Client: The target is an SCP2 domain-containing protein from a Candidatus Bathyarchaeota archaeon: MTNDIHKFAQEIRAEAEKAIKIELSKMPFLELGLRIFMPLTINIVADQQAVSLTFLKDGNVQLDEHVSANPDIVIQADFETLKSLYHTRDRNHFAQAEKDGKIKITSHSWKGQQGETRIRELFSS

My starting design is a 92-residue minibinder: SRKRRIIEAYLRLFRKLVRQAEELFDEEVNDEEPDEEDIEKLRFLIRFLRQTSDYVRRNFTNEDRAIRLLRIIYDLARNFIEKIRRKRRRRQ

Co-folded model of the target and the binder:
Amino acid sequence: MTNDIHKFAQEIRAEAEKAIKIELSKMPFLELGLRIFMPLTINIVADQQAVSLTFLKDGNVQLDEHVSANPDIVIQADFETLKSLYHTRDRNHFAQAEKDGKIKITSHSWKGQQGETRIRELFSS
Amino acid sequence: SRKRRIIEAYLRLFRKLVRQAEELFDEEVNDEEPDEEDIEKLRFLIRFLRQTSDYVRRNFTNEDRAIRLLRIIYDLARNFIEKIRRKRRRRQ
Repeated sequence: MTNDIHKFAQEIRAEAEKAIKIELSKMPFLELGLRIFMPLTINIVADQQAVSLTFLKDGNVQLDEHVSANPDIVIQADFETLKSLYHTRDRNHFAQAEKDGKIKITSHSWKGQQGETRIRELFSS
Repeated sequence: SRKRRIIEAYLRLFRKLVRQAEELFDEEVNDEEPDEEDIEKLRFLIRFLRQTSDYVRRNFTNEDRAIRLLRIIYDLARNFIEKIRRKRRRRQ
């Protein structure tokens, strides 16, 4: 059984990094946006495990096996909920989970407020 | 088309944001204690908005994708400008 948060977060890291690099190759001017808005750090807390993802100015995404002390965003949910929401990417499923308190997303900076919106959009794609 | 009109509306909003960013840039440059990081970020933002606008005008291959791109960038830029305005008010 390989359902630990680190393996899940590696999947997210790799997918995000690939998507960012593809967009940068299509639209190089997006680098200017990265210079303004990155780094962006997300703590993901699930059950008794936690990791952090940092989106960097160069388009790389770093995964750490511990929380950051100064995150822009904190995502809290049990691990099964996180997996279900990420893989289904259904707006109604996400909205119900948030209403029910099964996932909590909080922002801790002005950049986090914008990233929080993007995270909700990710779960709706 | 309706989607074309939405895109044109966003391009007008981008021009407004550029003017706002230019005003903040001038205010910060002439401040008694300028924030060099904010000056640099405002320079990047002005270029970012202009280059996004130019790209969208030349490369309408998918209207839905263009609208999503414009909306995301508009929201980010507006909130950055508001953050700068709030920061400047607190320094006064």

Where does it sit?

Consultant: Its second and third helices cover a mostly helical site spanning target residues 23–37 and 110–121. Hydrophobic M27, F29, L30, L32, I36, F37 and W110 lie among charged and polar neighbors. The binder's interface falls between positions 40 and 83. All structures and binding effects here are inferred by computation, not observed.

Client: What happens with F44L and I46V, both in helix 2?

Consultant: Predicted affinity is higher, making this mutant the baseline. L44 keeps F44's packing on the target's R35 and I36 but gives up L32, while position 46 has no lasting contact either way. The binder's E40 gains a salt bridge to R35, and K41 a hydrogen bond to I36's backbone. The smaller leucine may let the helix settle differently, though neither mutation is isolated.

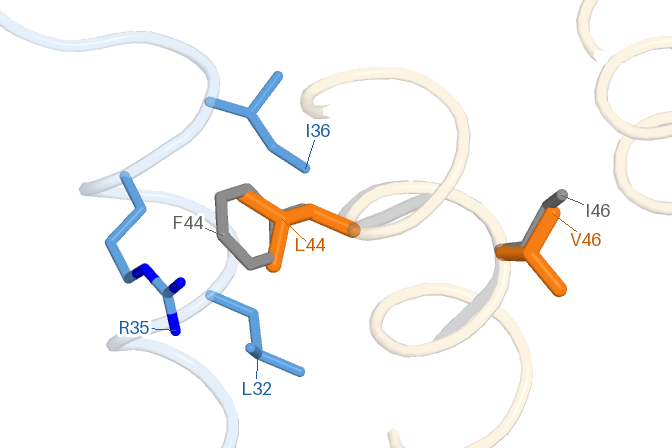
F44L and I46V near target L32, R35 and I36, with old side chains gray, new ones orange and target residues blue. The close-ups each come from a single predicted structure, whose polar contacts are dashed; only those that persist from model to model count as bonds in the text.

Client: And Y55L with I72E?

Consultant: They are expected to hurt badly, and the binder cannot be placed reliably. Y55 lies against the target's M27 and F29, and I72 against R118. Losing the ring, the branched hydrophobic side chain or both could be responsible.

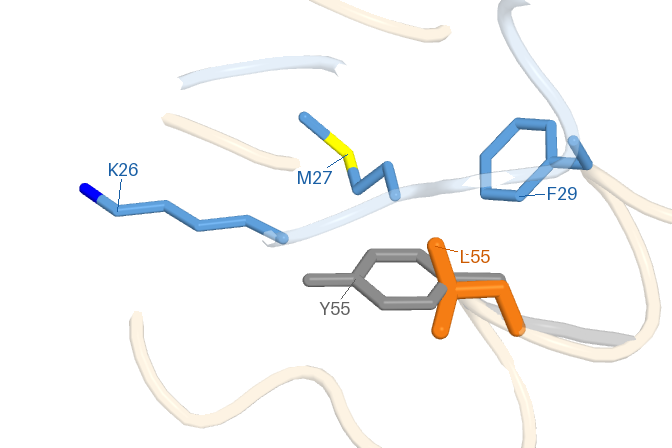
Y55L, overlaid on the baseline's pose, near target K26, M27 and F29.

Client: What about Y55F and D75E?

Consultant: Predicted affinity is about the same. F55 still covers M27 and F29, suggesting the hydroxyl is dispensable. Position 75 only grazes the target before and after, and I72 loses its R118 contact.

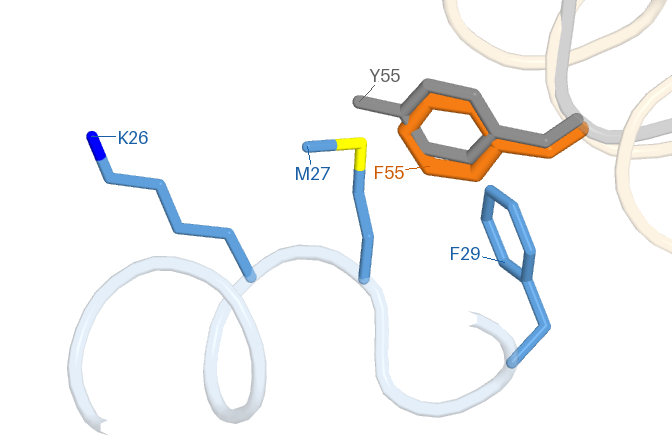
Y55F beside target K26, M27 and F29.

Client: R65D plus N79A, in helix 3?

Consultant: Little change is expected. D65 removes a positive charge near the target's K26 but finds no steady partner. A79 touches Q114 as asparagine does, so the amide seems optional.

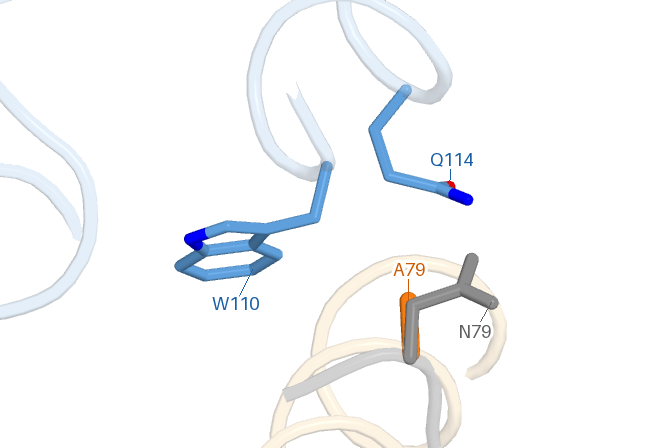
N79A with target W110 and Q114.

Client: How about K41L and N79D?

Consultant: The complex is predicted to be about as stable. L41 cannot make lysine's hydrogen bond to I36, while D79 hydrogen-bonds to Q114 and contacts W110. Loss and gain may cancel.

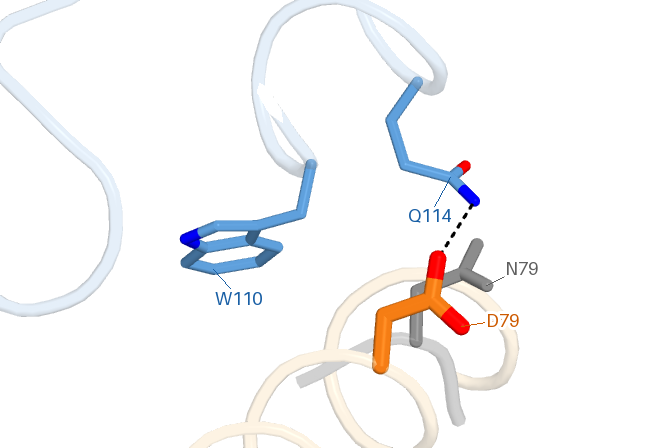
N79D next to target W110 and Q114.

Client: L69V together with F80I?

Consultant: Predicted affinity is lower. The shorter V69 no longer reaches the target's M27. I80 keeps F37 and W110 and adds I36, but K41's hydrogen bond disappears. The lost M27 packing or a poorer fit of branched isoleucine could explain it.

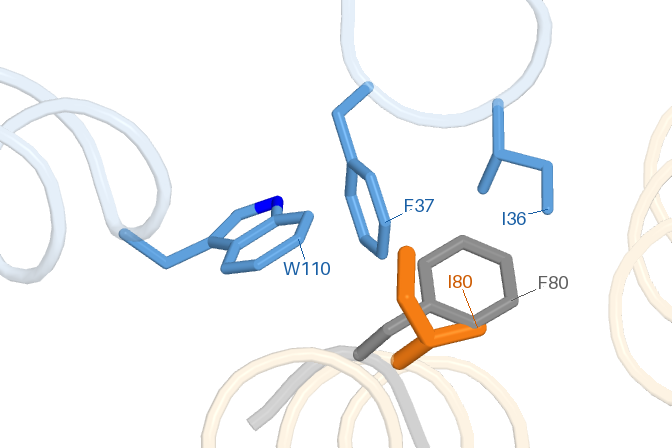
F80I among target I36, F37 and W110.

Client: What do R47Q and I73V do?

Consultant: They are expected neither to help nor to hurt. Q47 removes a like charge near the target's R35 but loosens the packing on L32, possibly an even trade. V73 loses only a marginal touch on L30.

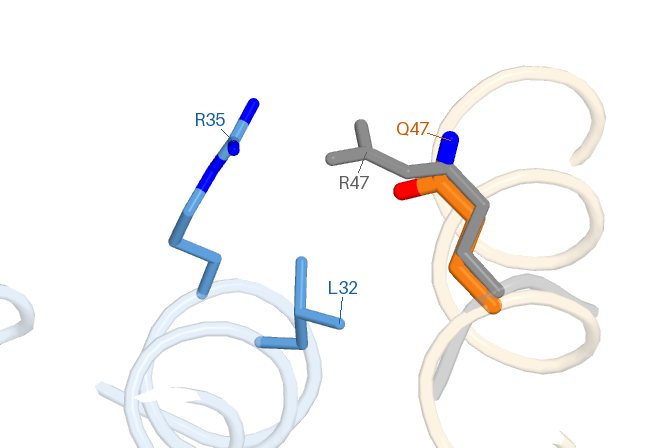
R47Q near target L32 and R35.

Client: And L44Y with Y55D?

Consultant: These are predicted to destabilize the complex severely, leaving no trustworthy binding arrangement. Aspartate puts a charge where a ring covers M27 and F29, a plausible cause. Tyrosine might also crowd R35 and I36, although the starting phenylalanine fits there.

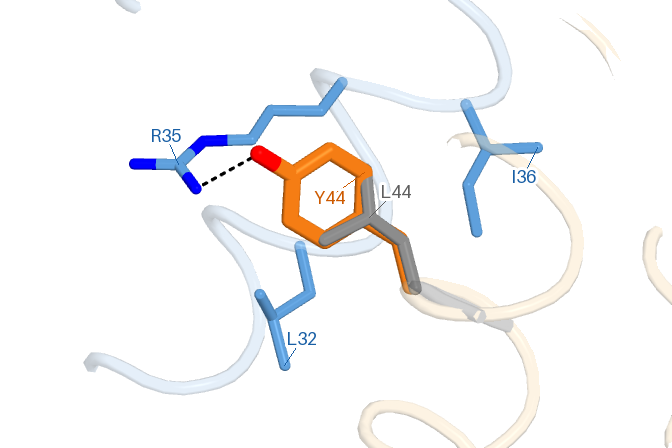
L44Y with target L32, R35 and I36.

Client: F48E and D75E?

Consultant: Predicted affinity is far lower, with no dependable placement. In the baseline, F48 nestles among the target's F29, L30, L32, G33 and I36, a poor environment for a carboxylate. D75E is tolerated alongside Y55F, so F48E is the likely cause.

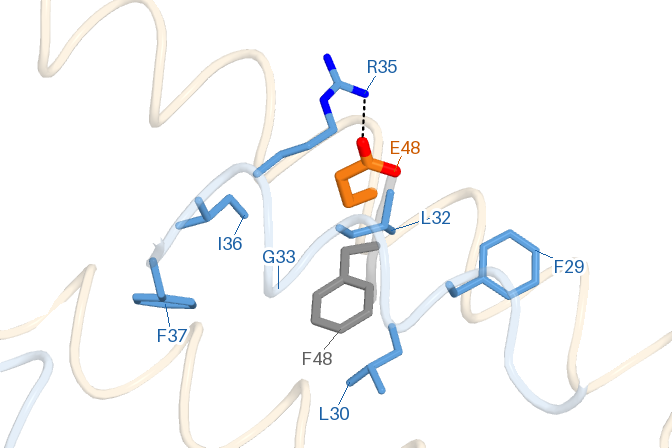
F48E amid target F29, L30, L32, G33, I36 and F37.

Client: What about R47Y and L76F?

Consultant: The pair is expected to hurt. Y47 still meets L32, and F76 still meets F37 and Q114, while K41 loses its hydrogen bond. The rings may shift the helices, but the contacts don't clearly explain the decline.

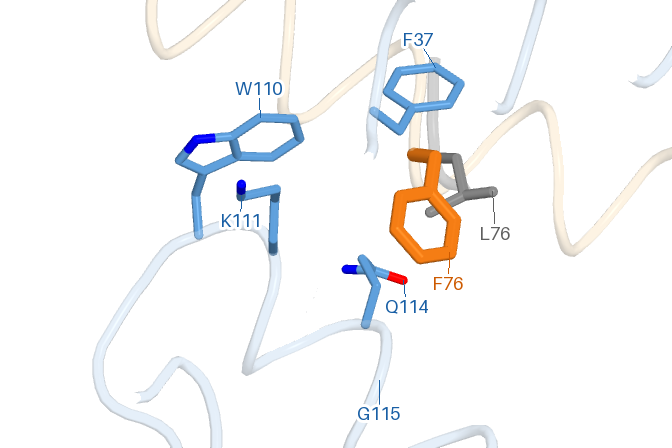
L76F near target F37, W110, Q114 and G115.

Client: F48A combined with F80R?

Consultant: A large destabilization is predicted, and the binder's position becomes uncertain. Alanine cannot fill F48's space, and arginine brings charge to where F80 meets the target's F37 and W110. Either could be enough.

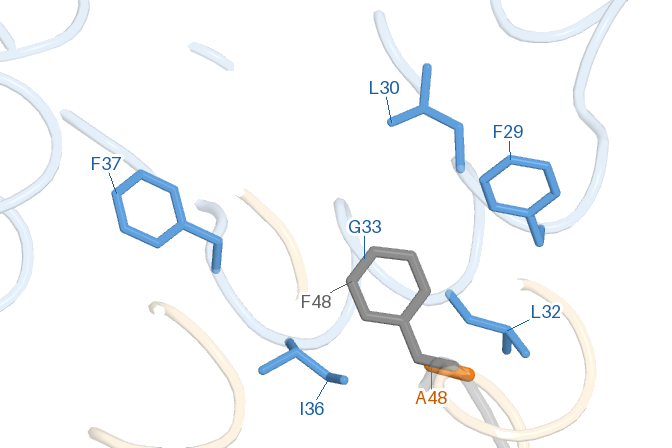
F48A with target F29, L30, L32, G33, I36 and F37.

Client: And L45A with K83H?

Consultant: They are predicted to stabilize the complex, and both join the new baseline. H83 keeps lysine's packing on the target's W110 and adds a hydrogen bond to it. A45 largely withdraws from I36, while the binder's K41 and F80 now rest against that residue. Histidine's polar ring may suit tryptophan, or alanine may make room; the two effects can't be separated.

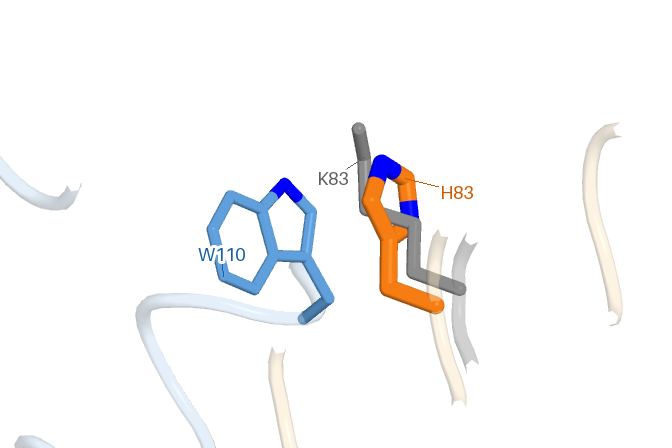
K83H beside target W110.

Client: L69R and D75R?

Consultant: Predicted affinity is lower than the new baseline's. R69 keeps M27 and forms a salt bridge with the target's E23, while R75 pairs with E121. However, the binder's R71 loses its own bridge to E121, and the hydrogen bonds from D75 to Q114 and K41 to I36 disappear. The new pairs apparently don't repay those losses.

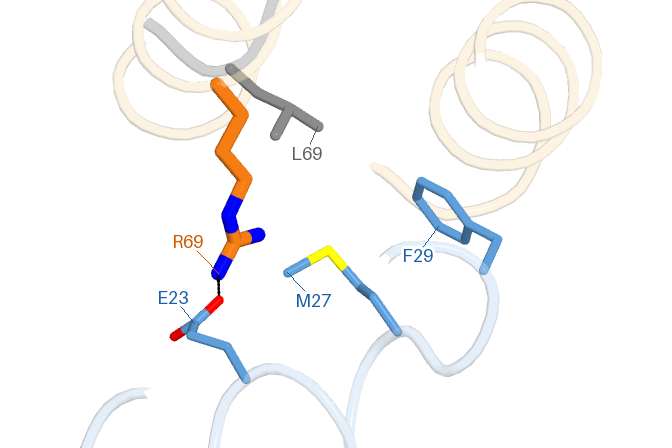
L69R near target E23, M27 and F29.

Client: What about T52I with R71M?

Consultant: Expect them to hurt. I52 contacts the target's F29 just as threonine does. M71 avoids arginine's repulsion from R118 but gives up the E121 salt bridge, and K41's hydrogen bond goes too. Those polar losses may account for it.

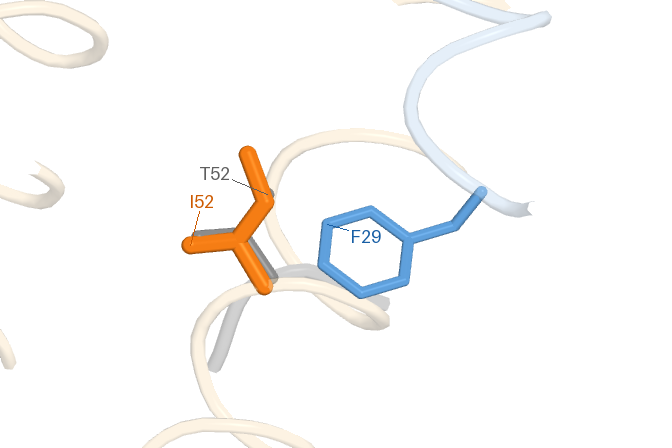
T52I against target F29.

Client: D75E and F80L?

Consultant: Predicted affinity holds roughly steady. E75 trades a backbone hydrogen bond with Q114 for a salt bridge to R118, but approaches the like-charged E121. L80 keeps I36 and W110 while losing F37, so a ring seems unnecessary here.

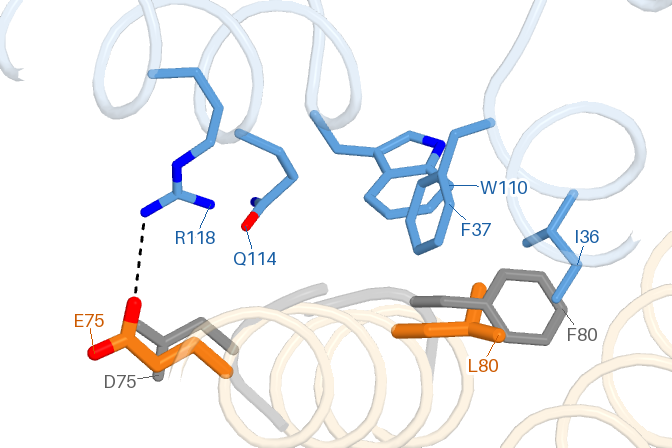
F80L and D75E with target I36, F37, W110, Q114 and R118.

Client: And E40D with D75E?

Consultant: No real change in stability is predicted. The shorter D40 loses the salt bridge to R35, and E75 makes the same trade as before. The E40 bridge may contribute little, or be offset.

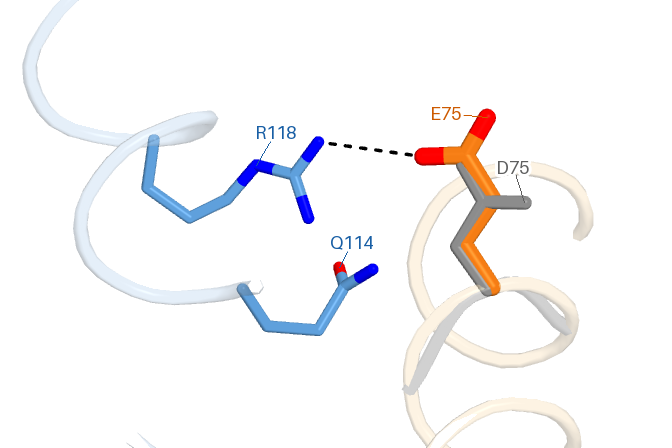
D75E near target Q114 and R118.

Client: Which design comes out best?

Consultant: The one carrying F44L, L45A, I46V and K83H. Its predicted affinity is far higher than the starting design's, and its interface is modelled with confidence: SRKRRIIEAYLRLFRKLVRQAEELFDEEVNDEEPDEEDIEKLRLAVRFLRQTSDYVRRNFTNEDRAIRLLRIIYDLARNFIEHIRRKRRRRQ

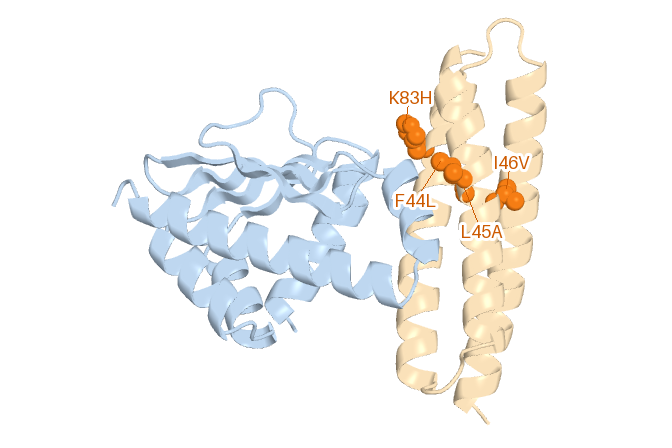
The final complex, with the target pale blue, the binder pale orange and side chains that differ from the start as orange spheres.

Client: So what does this target want?

Consultant: The predictions favor a hydrophobic center: phenylalanine at binder position 48 against the target's F29–I36 stretch, tyrosine or phenylalanine at 55 over M27 and F29, and phenylalanine or leucine at 80 by W110. Leucines at 69 and 76 and isoleucine at 72 are worth keeping, as are L44 and A45 beside I36. At the edges, they favor H83 hydrogen-bonding to W110 and R71 pairing with E121, while 40, 65 and 79 appear tolerant.

Avoid charge at 48, 55 or 80, removing the rings at 48 or 55, and adding salt bridges at the expense of existing contacts. Because every mutant carries two mutations, each single-position preference remains an inference.